A tyrosine in a loop of the target, a DUF6150 family protein from Flavobacterium, lay where all three complementarity-determining regions (CDRs) of the starting nanobody converged. All structures and outcomes described here were computed, and none was measured in an assay.

Target sequence: MKKILFTTCFLISFCGYSQEYHIDNTNINSFKVYEVNAPEQADVFVFFVKNKGQINKKYCWFIGKRTATSSPIRYVYFPQQADLKIYRVKIKEQAGYKKGG

Starting nanobody: QVQLVESGGGLVQAGGSLRLSCAASGRTSGIIAMGWYRQAPGKQRELVAAIDTDGTTDYGDFVKGRFTISRGNAKNTVYLQMNSLSVEDTAVYYCAADGLDVEDGDYASIKLKDYWGQGTQVTVSS

Predicted complex (target, then binder):
């Protein structure tokens, strides 16, 4: 995990916080996702973690309460409005498949 | 943890109108869309109308402009205005909501869950 070198170097840039989200269904700027039931319909596979300390790679997502480092995310009803269609996986090694795997 | 209560169904003559209402209660902050489905005897349940939190709507093909979904001022209520009704519209109409569900604060278990009302009968007579 390369977290320490880049995270420390980019304290102002916040290079790791894009994997930490909070739900904000009213914010027009929230990152819009649609969760698919079949892997072939997804843009990328995502593994959900229980706390932000478990984020150790891209597409390993923590969703929690709003914090200074979390970004707004919302689930959309219409798939064509999503910025990203995700497939939830139960194996962390599968996070990022179809985009970086 | 969301309850949906429909009202406004009943008997109406062909060519007439009805307005259905659905009120959501409980943990409504996670709702991302509400809508109406219908089921006639021997048929599969089908989408009538849906509206999301941005006000974007979708309608079943059979609606052909006759029905309009809208949201109430409190945003936990949706309405279905049904005009130009025909016998083919006779069905049980169900309010539905899609909402985010989080098990005991465990966001790793977050998922969309469908919530359904008990249904309200609409009967169109000739």
């Amino acid at each position: 995990m390369k977290k320490i070198l880049f995270t420390t170097c980019f304290l102002i840039s916040f290079c790791g916080y894009s994997q930490e989200y909070h739900i904000d269904n009213t914010n027009i700027n929230s990152f819009k996702v649609y969760e698919v039931n079949a892997p072939e319909q997804a843009d990328v596979f995502v593994f959900f973690v229980k706390n932000k300390g478990q984020i150790n790679k891209k597409y390993c997502w923590f969703i929690g309460k709003r914090t200074a480092t979390s970004s707004p995310i919302r689930y959309v009803y219409f798939p064509q409005q999503a910025d990203l269609k995700i497939y939830r996986v139960k194996i962390k090694e599968q996070a990022g498949y179809k985009k970086g795997g | 943890q969301v309850q949906l209560v429909e009202s406004g169904g009943g008997l109406v003559q062909a060519g007439g109108s009805l307005r259905l209402s659905c009120a959501a209660s409980g943990r409504t902050s996670g709702i991302i869309a509400m809508g109406w489905y219908r089921q006639a005897p021997g048929k599969q349940r089908e989408l009538v109308a849906a509206i999301d939190t941005d006000g974007t709507t979708d309608y079943g093909d059979f609606v052909k402009g006759r029905f309009t979904i809208s949201r109430g001022n409190a945003k936990n209520t949706v309405y279905l205005q049904m005009n130009s009704l025909s016998v083919e519209d006779t069905a049980v109409y169900y309010c539905a909501a899609d909402g985010l569900d989080v098990e005991d604060g465990d966001y790793a278990s977050i998922k969309l869950k469908d919530y359904w009302g008990q249904g309200t009968q609409v009967t169109v007579s000739s």

Residues were numbered sequentially along each chain, without an antibody scheme. The tyrosine, target Y77, was surrounded by binder I32, A33, A50 and D98. CDR2 also met target R74, F78 and Q81, while CDR3 extended across target I23, K50, I63, G64, Y75 and R88. Each design was made by substitution in the best binder so far, termed the parent.

## Design 1

The I32->V/L100->V design was expected to bind far more weakly than the parent. Binder I32 in CDR1 had rested against target Y75, V76 and Y77, and L100 in CDR3 against target I23 and Y75. No reliable binding pose remained. Valine is one carbon smaller than either residue, so hydrophobic packing may have loosened, although the two effects could not be separated.

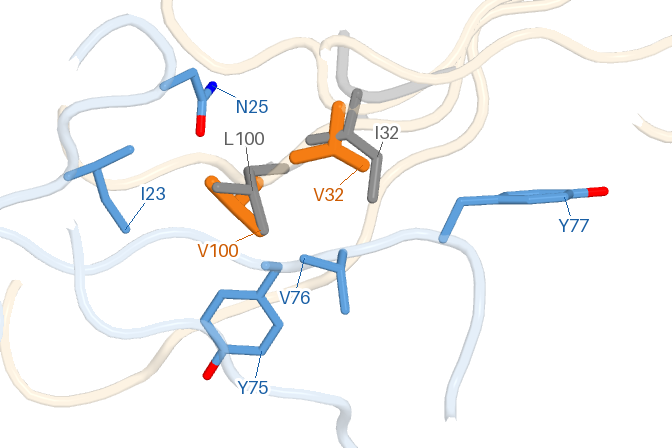
I32->V/L100->V is shown with target I23, N25, Y75, V76 and Y77, with old side chains in gray, new ones in orange and target residues in blue. The close-ups each come from a single predicted structure, whose polar contacts are dashed; some don't hold up in repeat predictions, and the text doesn't count them.

## Design 2

Under A33->I/D52->S, interaction with the target was predicted to be strongly disfavored. Binder A33 in CDR1 had contacted target Y77, and D52 in CDR2 target F78, but the new design could not be placed with confidence. A branched isoleucine may have crowded the tyrosine, or the shorter serine may have withdrawn support from the phenylalanine.

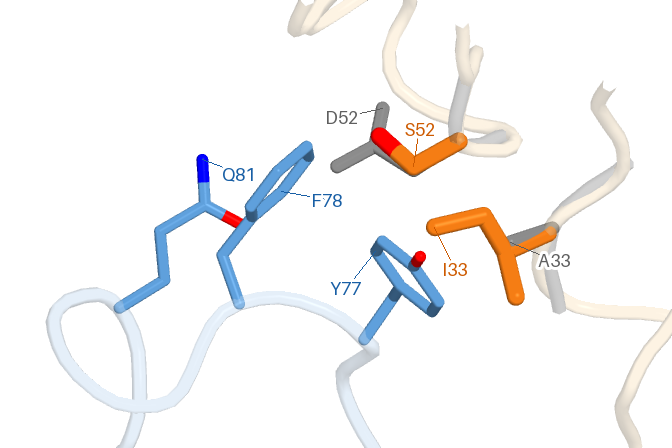
A33->I/D52->S is laid onto the parent's pose beside target Y77, F78 and Q81.

## Design 3

If the binder underwent A33->R/D52->E/D58->I, its complex was predicted to form far less readily. In the parent, A33 lay against target Y77, while D52 and D58 in CDR2 both met target F78. No dependable arrangement emerged afterward. A long, charged arginine plausibly did not fit where a methyl group had been, but the CDR2 substitutions could also have contributed.

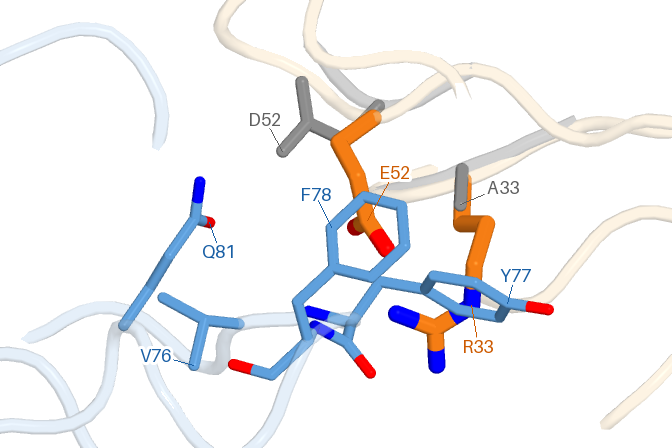
A33->R/D52->E is laid onto the parent's pose beside target V76, Y77, F78 and Q81.

## Design 4

When G30->E/D54->K/L100->D was modeled, the complex was greatly destabilized, and its pose became uncertain. Binder G30 in CDR1 had only grazed target N25, whereas D54 in CDR2 had formed a salt bridge with target R74. Lysine would turn that attraction into repulsion, and aspartate in place of L100 would press a charge against target I23 and Y75. Either might explain the loss.

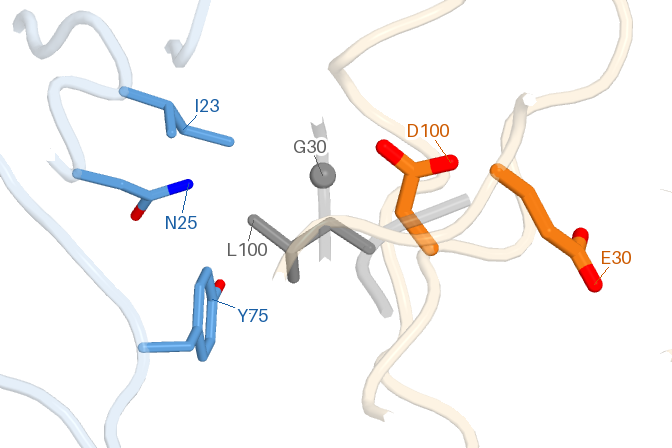
G30->E/L100->D is shown with target I23, N25 and Y75.

## Design 5

Carrying D58->E/D106->S, the nanobody was predicted to bind about as well as the parent, which was retained. Binder E58 lay against target F78 as the aspartate had, suggesting room for an extra methylene. In CDR3, D106 had only brushed target K50, and serine made no persistent contact, so little appeared to be lost.

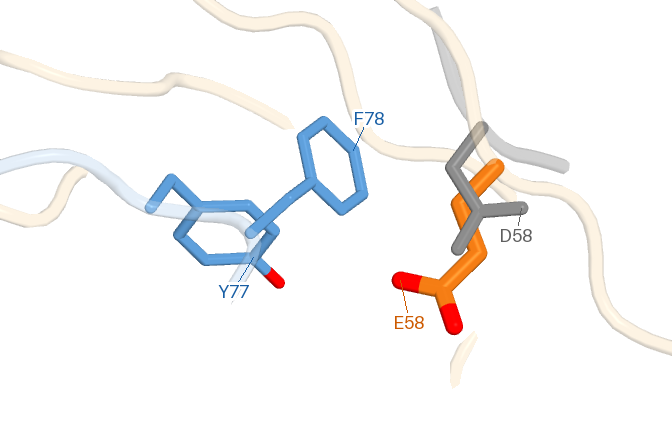
D58->E is shown with target Y77 and F78.

## Design 6

Versus the parent, A33->F/L100->W was predicted to be much the weaker binder. Large aromatic rings replaced the alanine beside target Y77 and the leucine against target I23 and Y75, and no credible pose was found. Aromatic rings can stack favorably on tyrosine, but one or both positions probably lacked the space.

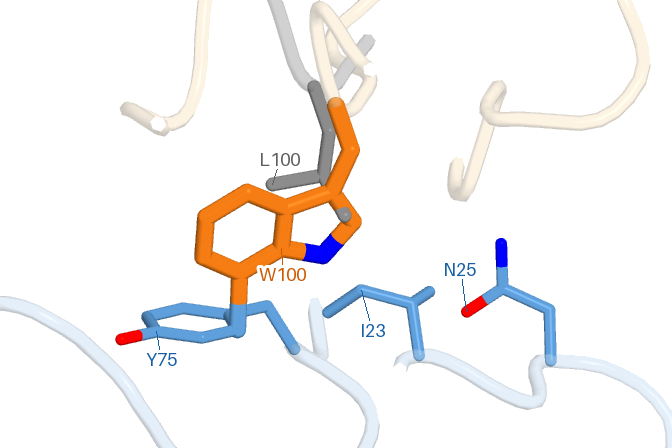
L100->W is shown with target I23, N25 and Y75.

## Design 7

The G99->A/S109->K design was expected to bind more tightly, and it became the parent. Neither residue at CDR3 position 99 made a steady target contact, and K109 merely skirted target R88, as the serine had. Binder L112 lost its packing against target Y75. The contacts therefore did not explain the gain, although replacing a flexible glycine may have steadied the loop.

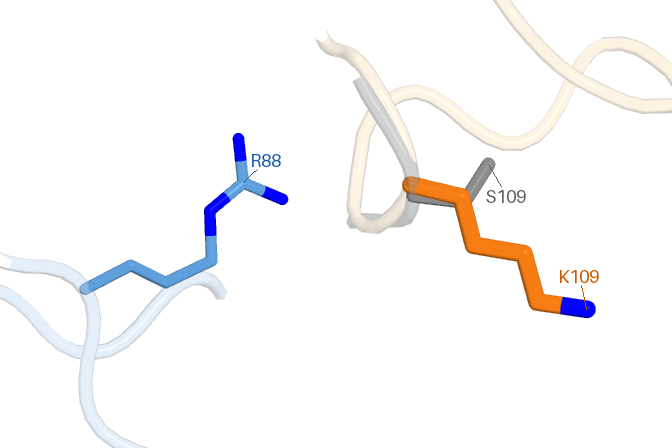
S109->K is shown with target R88.

## Design 8

Under D58->L/Y107->T, the computed interaction was strongly disfavored. Binder D58 had adjoined target F78, and Y107 in CDR3 had covered target I63 and G64. The new design had no well-defined pose. Threonine probably could not span the surface covered by the tyrosine ring, though a poor fit of the branched leucine was also possible.

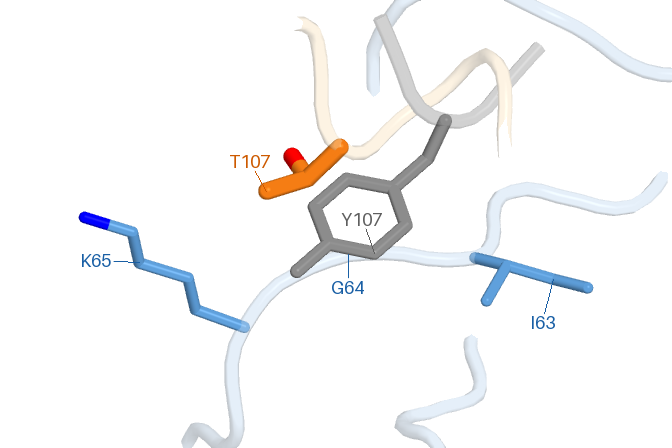
Y107->T is shown with target I63, G64 and K65.

## Design 9

With D98->T/V102->I/A108->S in CDR3, the complex was predicted to form more readily, and all three substitutions were carried forward. Binder T98 remained against target Y77, and position 102 still made no stable contact. Like the alanine in the parent, S108 met target F48 and K50 and made a backbone hydrogen bond to target R88. Binder L112 regained target Y75. Removing a charge beside the ring of target Y77 may have helped, but that substitution was not tested alone.

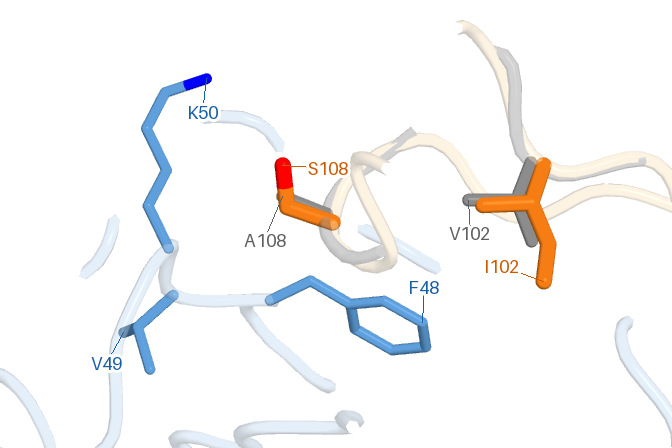
V102->I/A108->S is shown with target F48, V49 and K50.

## Design 10

When G30->H/I32->P was modeled, the complex was severely destabilized. Binder position 30 exchanged a glancing contact with target N25 for packing against target I23, and binder I110 gained target I63. However, P32 met target Y75 instead of V76 and Y77, which the isoleucine had covered. The new contacts apparently did not offset that loss, or the constraint that proline placed on the CDR1 backbone.

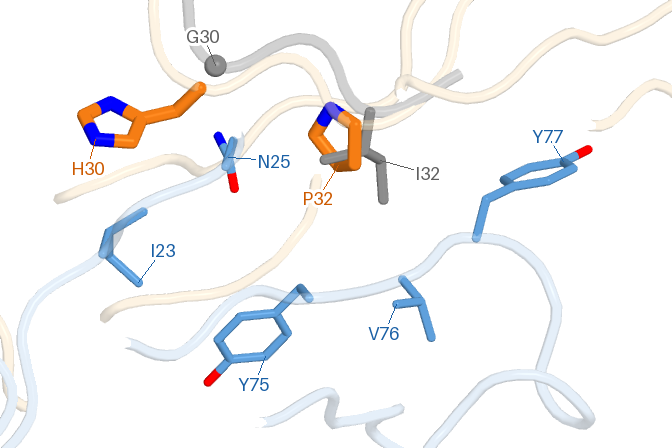
G30->H/I32->P is shown with target I23, N25, Y75, V76 and Y77.

## Design 11

Carrying S108->A/I110->L, the nanobody was predicted to be a weaker binder than the parent. Both CDR3 positions kept their backbone hydrogen bonds to target R88. Binder A108, however, no longer packed against target F48 or K50, and L110 retained target I23 and Y75 but also lost F48. Because alanine had reached target F48 in an earlier parent, the altered branching at binder position 110 may have shifted this segment.

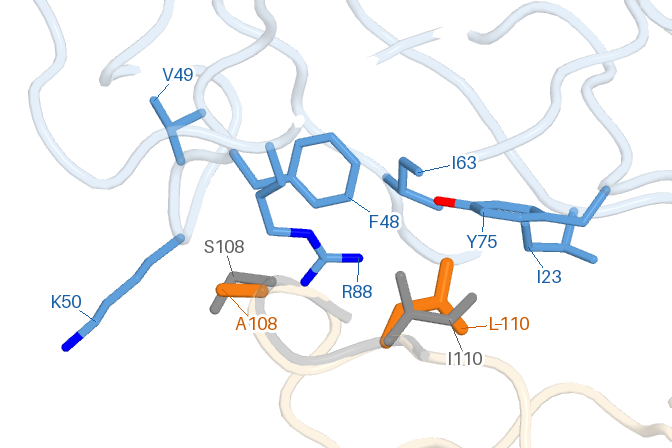
S108->A/I110->L is shown with target residues including I23, F48, K50, Y75 and R88.

## Design 12

Versus the parent, T57->W/K109->I was computed to be the weaker binder. Before and after substitution, CDR2 position 57 made only marginal contact with target F78, as did CDR3 position 109 with target R88. The added hydrophobic surface thus found no new packing. Binder I110 also lost target F48, suggesting an indirect effect on CDR3.

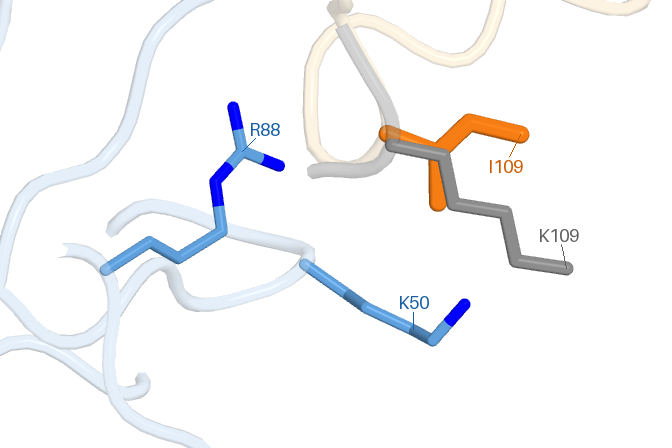
K109->I is shown with target K50 and R88.

## Design 13

The D52->E/D106->N/S108->R design was expected to bind more weakly than the parent. Binder E52 kept target F78 and added a salt bridge to target R74, packing against V76 and Y77, and hydrogen bonds to the backbone of Y77 and F78. Binder T56, meanwhile, lost its hydrogen bond to target Q81.

In this parent, binder D106 formed a salt bridge with target K50, whereas N106 made no lasting contact. Binder R108 kept the serine's contacts and added target V49, but brought a positive charge close to target K50. The poorer electrostatics around that lysine plausibly outweighed the added contacts.

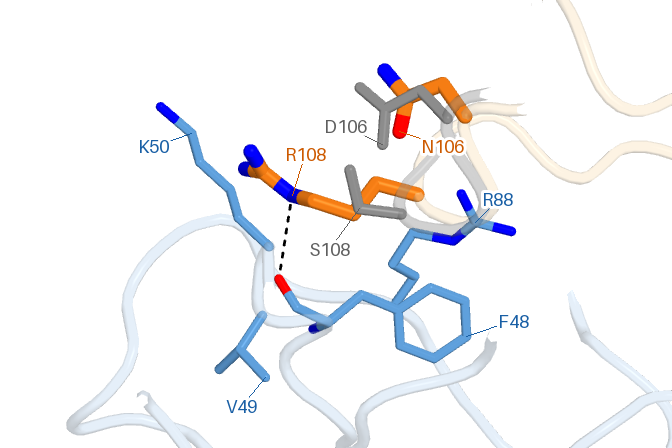
D106->N/S108->R is shown with target F48, V49, K50 and R88.

## Design 14

Under D58->G/E103->P, interaction with the target was predicted to be favored, and this design became the parent. Binder G58 only grazed target F78, against which the aspartate had packed, and CDR3 position 103 made no steady contact in either form. The contacts offered no explanation. Removing a carboxylate beside the phenylalanine, or stiffening CDR3 with proline, might have helped.

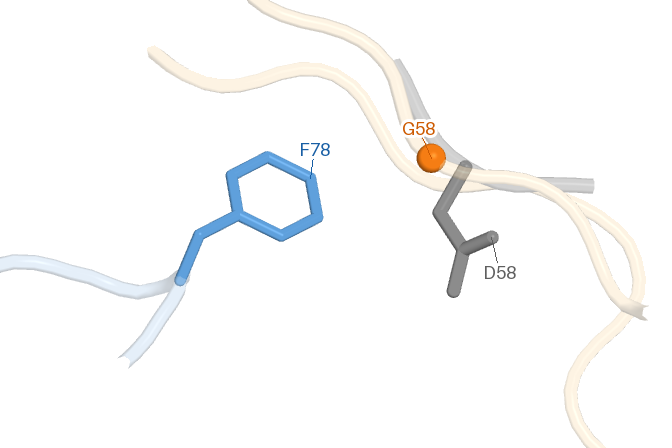
D58->G is shown with target F78.

## Design 15

If the binder underwent T57->V/K111->V, its complex was predicted to form about as readily, and the parent was kept. Binder V57 stayed at the fringe of target F78, like the similarly shaped threonine. In CDR3, valine gave up the faint contact of K111 with target R88. Both side chains appeared to be peripheral.

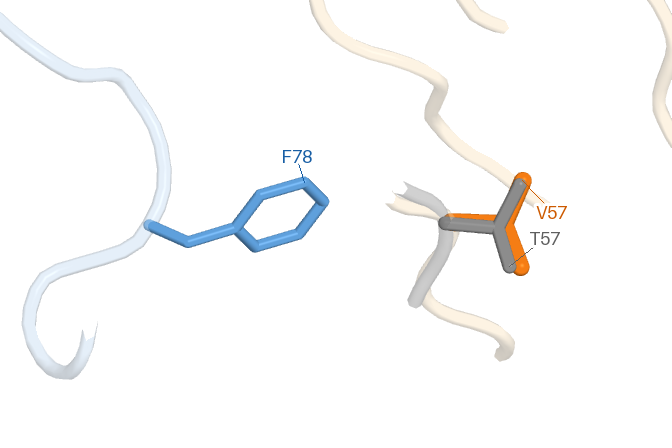
T57->V is shown with target F78.

## Design 16

When D52->W/D106->E/S108->H was modeled, the complex was greatly destabilized. Binder W52 reached target Y77 as well as F78, but binder I32 lost target V76, and binder T56 lost both target F78 and its hydrogen bond to target Q81. The indole may have displaced these neighbors. Despite its conserved charge, binder E106 did not keep the salt bridge to target K50. Binder H108 still met target F48 and K50 but lost the backbone hydrogen bond to target R88.

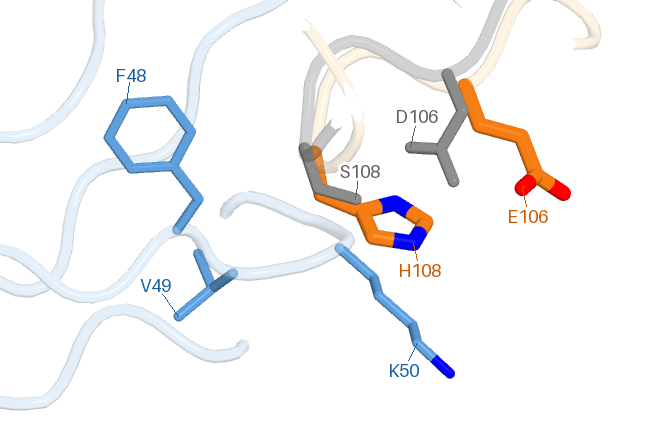
D106->E/S108->H is shown with target F48, V49 and K50.

## Final design and target preferences

Design 14 was the best overall. It carried D58->G/D98->T/G99->A/V102->I/E103->P/A108->S/S109->K and was predicted to bind far better than the starting nanobody, with moderate confidence in the modeled interface.

Final sequence: QVQLVESGGGLVQAGGSLRLSCAASGRTSGIIAMGWYRQAPGKQRELVAAIDTDGTTGYGDFVKGRFTISRGNAKNTVYLQMNSLSVEDTAVYYCAATALDIPDGDYSKIKLKDYWGQGTQVTVSS

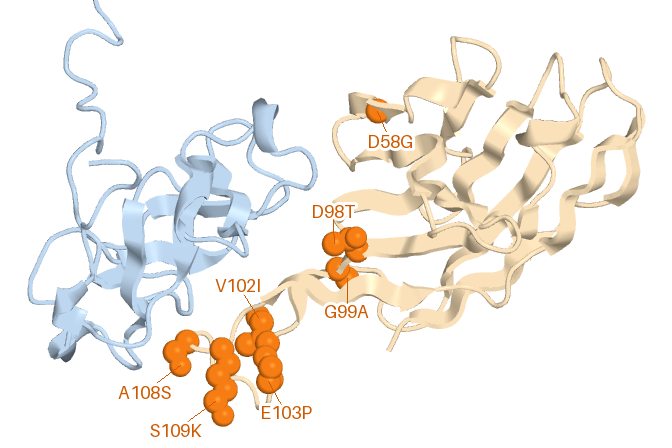
The whole final complex is shown with the target in pale blue, the binder in pale orange and side chains that differ from the start as orange spheres.

The predictions favored a close fit around target Y75, Y77 and F78. Target Y77 was enclosed by binder I32, the small A33 and A50, and the neutral T98, with a hydrogen bond from framework Y37. The aliphatic binder residues L100, I110 and L112 covered target Y75, with L100 and I110 also reaching target I23. In CDR2, the compact D52 and T56 met target F78, T56 bonded to target Q81, and the acidic D54 paired with target R74. In CDR3, the favored arrangement placed aspartate at 106 opposite target K50, tyrosine at 107 over target I63 and G64, and the small S108 and branched I110 against target F48, with backbone hydrogen bonds to target R88.

The predictions disfavored designs that added bulk at binder positions 33, 52 or 108, reshaped the side chains at 32, 100, 107 or 110, or placed positive charge near target R74 or K50. Because substitutions were always made in combination, these preferences remained inferences. The predicted gains came from designs that preserved the main hydrophobic contacts while changing residues beside them or elsewhere in CDR3.